Client: The target is the transcriptional regulator MraZ from Candidatus Liberibacter solanacearum.

Target sequence: MVYVSRFLSNATKKIDSKGRVSIPSFFRTILTKRCICDLYCFQDFFFPSISVGNSDFLERFERKIEEYDPLSIQYNQLSLLVHGGGVFLKMDSEGRIMMTDFIRSFTGIENEVTFVGRGNYFQLWNPDTFKNLQEKYRNEYCLQFSQK

Starting minibinder: SVEPPSLEELGRAATLLAERAGVPTVTFAFALLARAGASPEEISRLLRDAADAWGYDFDDLVREVRQ

Predicted starting complex, target first:
């Protein structure tokens, strides 16, 4: 039996005094149904966000890397960033994860984090950074139509 | 009207962004997209959005590399 649950929507959560944050319940439901408690995360190549997922998520990115010759510089660089440059992140029994320095320093996350669904994986963002990007994309969409 | 940045200018702008934001992955990702055949327009859109997200003005970065 195989089913696919999608990480959709977003939610902003407060980070507690010990540096932990609860994963949104609608994301936790997916993780629990898939029996996932060990997550892999890596830094986005362009944006100050962290991508988080399991082996299915990694397989999708690996297919992109495999479009390159395995002996090529491109393959080596992408593999180093994705396979070598990430860290494991453990969800505790209460559905919380640690906002480590790996995450905080790259994203600028301080007291709050926005979880963003991306289908088969999710991302961690500084809330202000994410909101500003959303507003920019809405404005760019409107401008594209108005410039006709 | 402003001329679109060339691939060379985009590479220099990506390098500036990587240095200022302290994120060397931007330079690596630029090189990979360029070698994969991404157009200057596609790369320019990505770098503009990335620069904004890191708190930098893409047009300023391009102007600086053109000087």
């Amino acid at each position: 039996m195989v089913y696919v649950s999608r990480f959709l929507s977003n939610a902003t959560k407060k980070i507690d005094s010990k540096g932990r944050v609860s994963i949104p319940s609608f994301f936790r439901t997916i993780l629990t149904k898939r029996c996932i408690c060990d997550l892999y995360c890596f830094q986005d190549f362009f944006f100050p966000s962290i991508s988080v997922g399991n082996s299915d998520f990694l397989e999708r990115f690996e297919r992109k890397i495999e479009e390159y010759d395995p002996l090529s510089i491109q393959y080596n660089q992408l593999s180093l960033l994705v396979h070598g440059g990430g860290v494991f992140l453990k969800m505790d029994s209460e559905g919380r994860i640690m906002m480590t320095d790996f995450i905080r320093s790259f994203t600028g996350i301080e007291n709050e984090v926005t979880f963003v669904g991306r289908g088969n994986y999710f991302q961690l963002w500084n809330p202000d950074t994410f909101k500003n990007l959303q507003e920019k994309y809405r404005n760019e969409y409107c401008l594209q139509f108005s410039q006709k | 009207s402003v001329e679109p940045p060339s691939l060379e200018e985009l590479g220099r702008a990506a390098t500036l962004l990587a240095e200022r934001a302290g994120v060397p992955t931007v330079t690596f990702a630029f090189a990979l997209l360029a070698r994969a055949g991404a157009s200057p327009e596609e790369i320019s859109r990505l770098l503009r959005d990335a620069a904004d997200a890191w708190g930098y003005d893409f047009d300023d970065l391009v102007r600086e590399v053109r000087q």

Consultant: All structures and outcomes here are computed predictions, untested by experiment.

Client: The first trial changes the binder's Leu32 to Ser in helix 2 and Asp52 to Ile in helix 3. What happens?

Consultant: The predicted effect is neutral, so the starting design remains the incumbent. Neither version has a reliable placement on the target, leaving no contacts to compare.

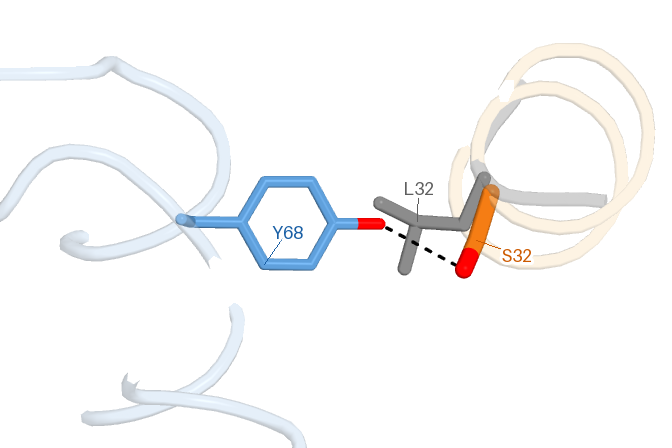
Leu32 to Ser near target Tyr68, with the old binder overlaid on the new pose, the old side chain gray, the new one orange and the target blue. These views use one predicted model apiece and draw its polar contacts as dashes; the text counts only contacts that most of the models share.

Client: What about Thr25 to Tyr with Ala31 to Asp, both in helix 2?

Consultant: Predicted binding is about the same, and neither change is kept. The binder's placement stays uncertain.

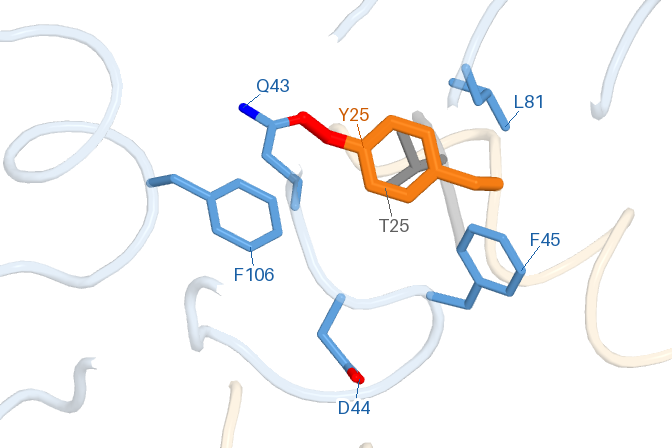
Thr25 to Tyr, with target Phe45, Leu81 and Phe106.

Client: And Val26 to Ile, in the same helix?

Consultant: That is a predicted gain, giving a new incumbent. The binder now has a credible pose, with Ile26 resting against target Phe46 and sharing a backbone hydrogen bond with target Phe45. The extra carbon plausibly improves the hydrophobic fit against the aromatic ring.

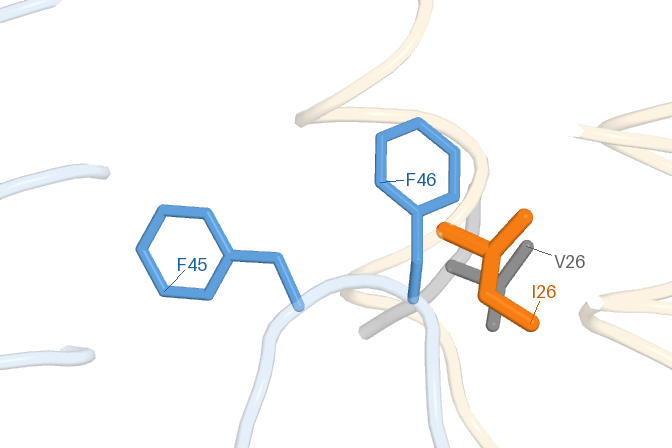
Val26 to Ile, with target Phe45 and Phe46.

Client: How does Thr25 to Ala fare next door?

Consultant: It is expected to make little difference, so Thr25 stays. Threonine hydrogen-bonds to the backbone of target Phe45 and touches both that residue and Leu81. Alanine keeps only the Phe45 packing, while binder Arg35 picks up target Tyr68. The hydroxyl appears dispensable.

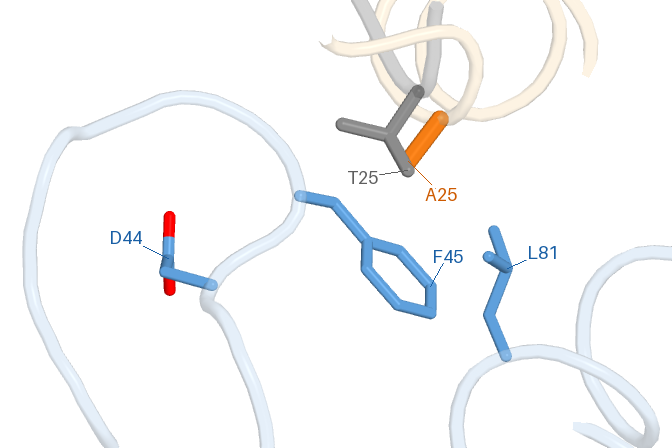
Thr25 to Ala, with target Asp44, Phe45 and Leu81.

Client: What does Ile26 to Pro do?

Consultant: It is predicted to weaken binding, and Ile26 is retained. The pose becomes uncertain, along with the contacts to target Phe45 and Phe46. Proline's ring may distort the local backbone, and probably cannot reproduce isoleucine's packing.

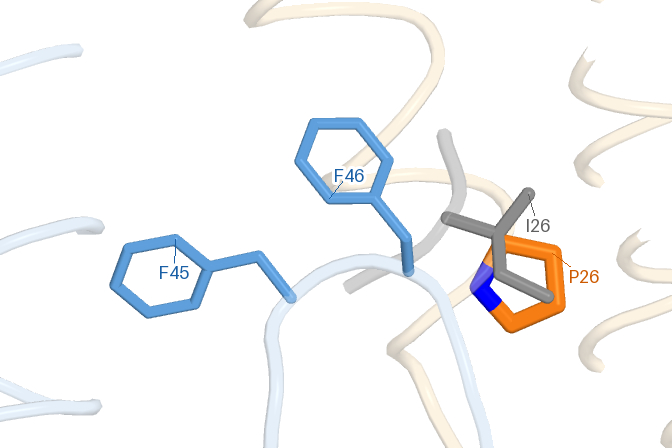
Ile26 to Pro, with target Phe45 and Phe46.

Client: And Trp54 to Glu, in helix 3?

Consultant: A large predicted loss, so the incumbent stands. Tryptophan lies against target Phe47, Pro48 and Phe106 and hydrogen-bonds to the backbone of Phe46. With glutamate, no dependable pose remains. A charged carboxylate presumably suits this nonpolar patch poorly, and it cannot donate a hydrogen bond as the indole can.

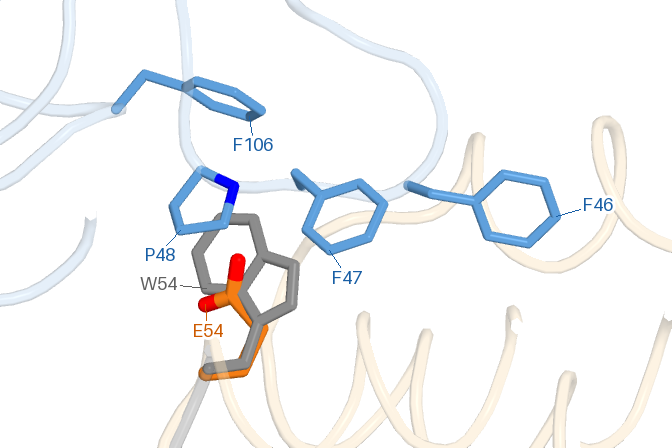
Trp54 to Glu overlaid on the earlier pose, with target Phe46, Phe47, Pro48 and Phe106.

Client: What comes of Leu32 to Thr in helix 2 with Leu46 to Tyr in helix 3?

Consultant: The pair is expected to hurt and is dropped. Leu32 only grazes target Tyr68 and Leu78, whereas Leu46 sits against target Phe46 and Phe47. The variant cannot be placed reliably. Tyrosine may crowd those phenylalanines, but this trial cannot separate the two changes.

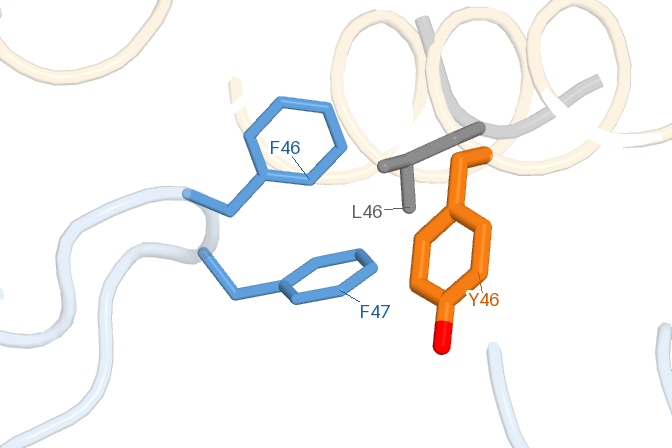
Leu46 to Tyr, with target Phe46 and Phe47.

Client: How about Phe28 to Tyr, in helix 2?

Consultant: The prediction is essentially level, and Phe28 stays. Either ring contacts target Gln77, Leu78 and Leu81, so the hydroxyl seems tolerated. Binder Arg35 also reaches target Tyr68, and binder Asp52 forms a salt bridge with target Lys136, without evident benefit.

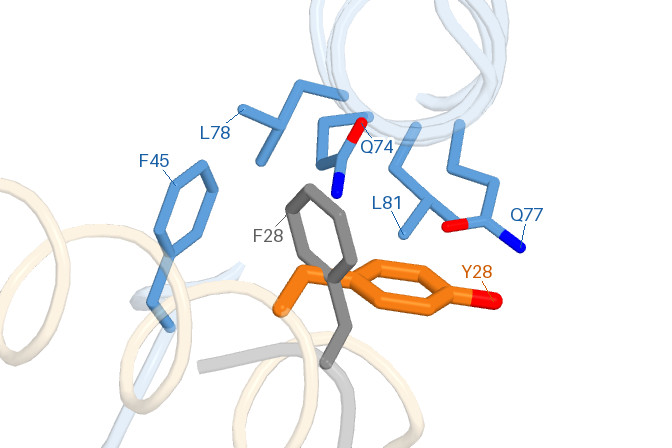
Phe28 to Tyr, with target Gln77, Leu78 and Leu81.

Client: And Arg35 to Asn in helix 2 with Ala53 to Tyr in helix 3?

Consultant: The predicted effect is strongly negative, so neither is kept. In the incumbent, Arg35 touches target Gln74 and Ala53 fits against target Phe47 and Pro48. The variant loses its defined placement. Tyrosine could be too bulky for a space that suits a methyl group, though losing arginine may also matter.

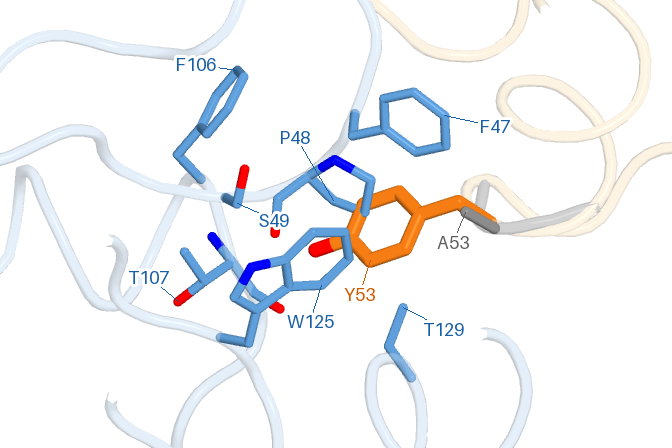
Ala53 to Tyr overlaid on the earlier pose, with target Phe47, Pro48 and Trp125.

Client: What about Ala50 to Ser with Trp54 to Tyr, both in helix 3?

Consultant: Together they are predicted to weaken binding, and the incumbent holds. Ala50 contacts target Phe46 and Phe47, beside the patch that binder Trp54 covers, but the variant's contacts are uncertain. Tyrosine may lack the indole's breadth and hydrogen-bond geometry, although serine's part is not isolated.

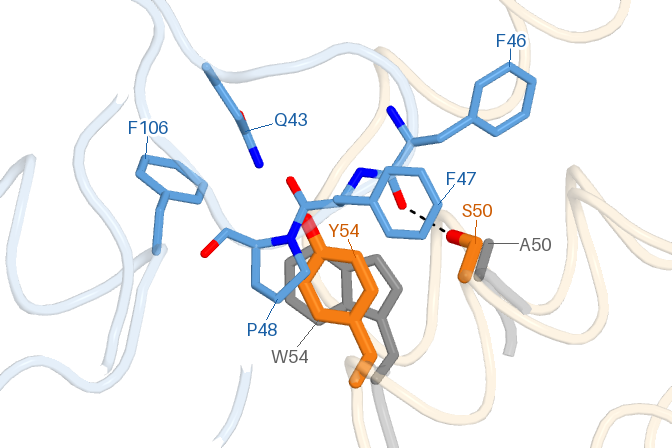
Trp54 to Tyr and Ala50 to Ser, with target Phe46, Phe47, Pro48 and Phe106.

Client: What happens with Phe28 to Pro and Ala31 to Asn, in helix 2?

Consultant: A large predicted gain, and both enter the incumbent. Pro28 keeps target Gln77 and Leu78, trades Leu81 for Gln74, and makes a hydrogen bond from its backbone to target Tyr68. Asn31 brushes target Tyr68 and Gln74, where alanine has no consistent contact. Proline's compact, rigid ring may seat this stretch better, but the credit belongs to the pair. Binder Arg35 and Asp52 also gain target Tyr68 and Lys136, respectively, though they do so in the neutral Tyr28 trial too.

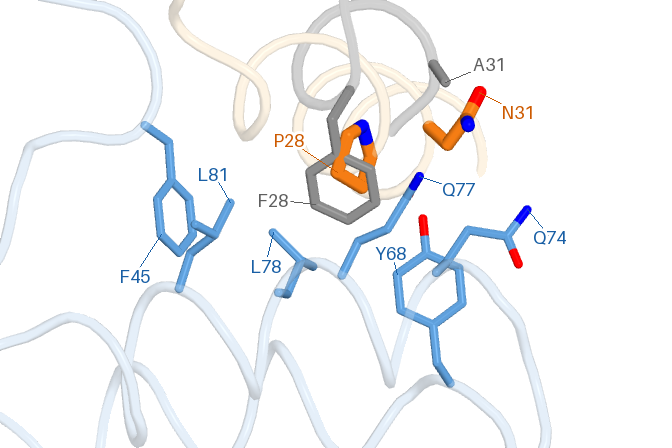
Phe28 to Pro and Ala31 to Asn, with target Tyr68, Gln74, Gln77 and Leu78.

Client: And Ala29 to Phe with Leu32 to Tyr, along that helix?

Consultant: They are expected to hurt substantially and are dropped. Phe29 touches target Phe45 and Phe46, as alanine does. Tyr32 keeps the packing and hydrogen bond with target Tyr68, loses Leu78, and reaches Lys64 and Glu67. These contacts do not explain so large a loss, though the added bulk might strain the fit.

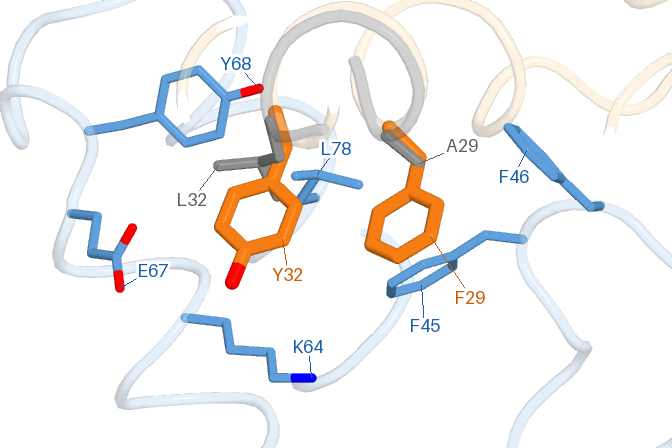
Leu32 to Tyr and Ala29 to Phe, with target Phe45, Phe46, Lys64, Glu67 and Tyr68.

Client: How does Thr25 to Ala fare alongside Ala50 to Ser?

Consultant: This pair is predicted to strengthen binding, and both are carried forward. Ser50 keeps alanine's packing against target Phe46 and Phe47 and adds a hydrogen bond to the Phe46 backbone. Ala25 still touches target Phe45 but gives up its hydrogen bond and the Leu81 contact. Elsewhere, binder Asn31 settles against target Gln74, Ile26 loses its backbone bond to target Phe45, and Leu32 leaves target Leu78.

Serine's new bond is a plausible cause, since Ala25 alone is neutral, albeit in an earlier incumbent. That would also point to Tyr54 as the trouble in the previous Ser50 trial.

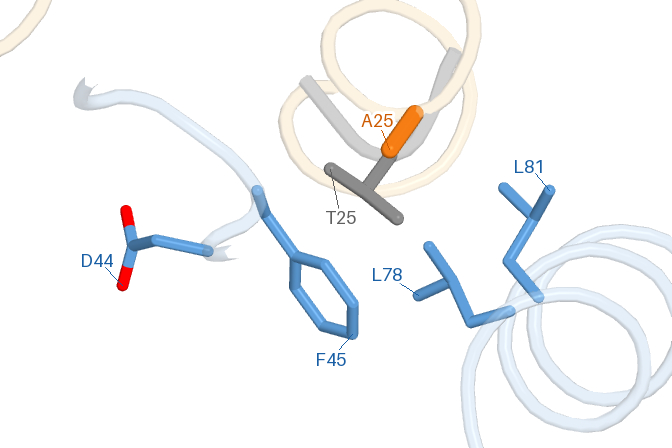
Thr25 to Ala, with target Phe45, Leu78 and Leu81.

Client: What about Asp52 to Leu with Ala53 to Gly, in helix 3?

Consultant: The predicted loss is large, so the incumbent stays. Asp52 by now only skims target Lys136, while leucine contacts both Lys136 and Leu133. Gly53 gives up alanine's packing against target Phe47 and Pro48, merely grazing Pro48 and Thr129. Binder Arg48 gains target Lys136, but binder Val23 and Asn31 lose target Phe106 and Gln74. Glycine may leave a gap and loosen the helix, though either change could contribute.

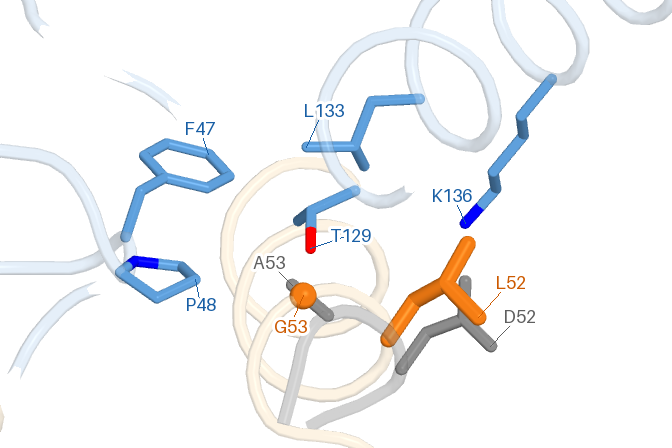
Ala53 to Gly and Asp52 to Leu, with target Phe47, Pro48, Leu133 and Lys136.

Client: And Arg48 to Glu with Ser50 to Phe, in the same helix?

Consultant: They are predicted to weaken binding sharply, and neither is adopted. Arg48 has only a glancing contact with target Lys136, whereas Ser50 nestles against target Phe46 and Phe47. The variant has no trustworthy pose. Phenylalanine lacks serine's hydroxyl and probably overfills the site, but the charge reversal cannot be ruled out.

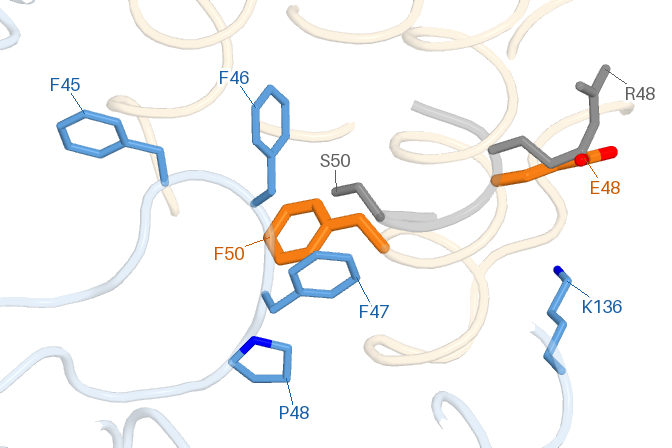
Ser50 to Phe and Arg48 to Glu, with target Phe46, Phe47 and Lys136.

Client: What does Leu46 to Met do?

Consultant: Its predicted effect is strongly negative, so Leu46 stays. Both side chains contact target Phe46 and Phe47, although binder Ser50 loses its packing against Phe47. That hardly accounts for the size of the effect. Perhaps branched leucine holds a shape that flexible methionine does not.

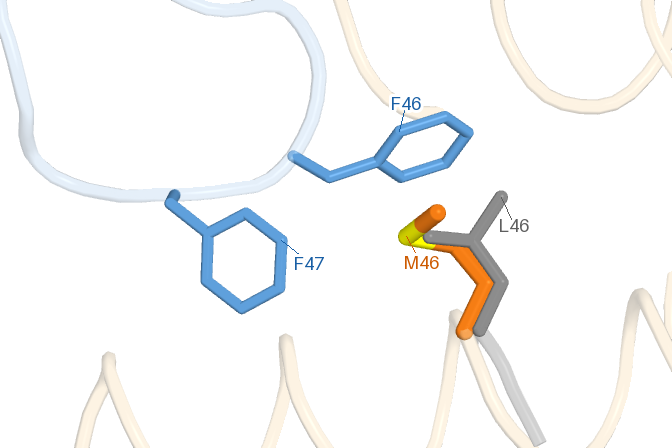
Leu46 to Met, with target Phe46 and Phe47.

Client: Which design is best overall?

Consultant: The incumbent carrying Ala25, Ile26, Pro28, Asn31 and Ser50, a large predicted gain over the start, with a confidently modelled interface.

Its sequence: SVEPPSLEELGRAATLLAERAGVPAITPAFNLLARAGASPEEISRLLRDSADAWGYDFDDLVREVRQ

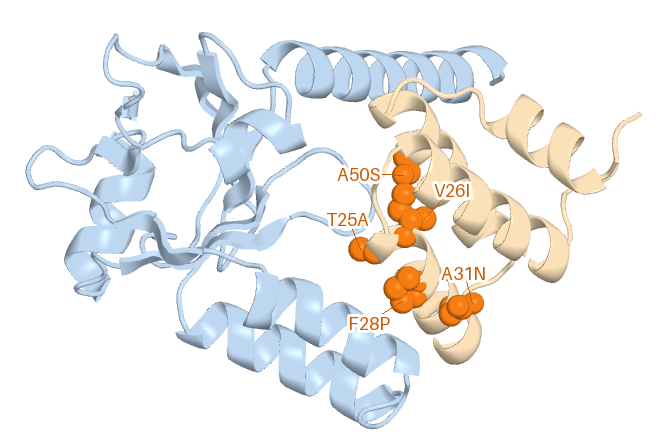
The final complex, with the target pale blue, the binder pale orange and side chains that differ from the start as orange spheres.

Client: So what does this target want from a binder?

Consultant: The predictions favor a close, mostly hydrophobic fit around the target loop from Phe45 to Pro48. Binder helix 2 supplies Ala25, Ile26, Ala29 and Leu33, and helix 3 supplies Leu46, Leu47, Ser50, Ala53 and Trp54. Single changes support isoleucine at 26, leucine at 46 and tryptophan at 54. Paired changes suggest small side chains at 29, 50 and 53, with Ser50 joining Trp54 in hydrogen-bonding to the target's Phe46 backbone.

Beside that core, binder Pro28 meets target Gln74, Gln77 and Leu78, while the polar Asn31 and Arg35 also engage Gln74. Binder Asp49 pairs with target Lys136 and hydrogen-bonds to Tyr137, though it lies near the like-charged Glu140 and no trial probes it.

The predictions disfavor proline at binder position 26, methionine at 46 and glutamate at 54. Less directly, they argue against aromatic bulk at 29, 32, 46, 50 or 53, glycine at 53 and tyrosine at 54.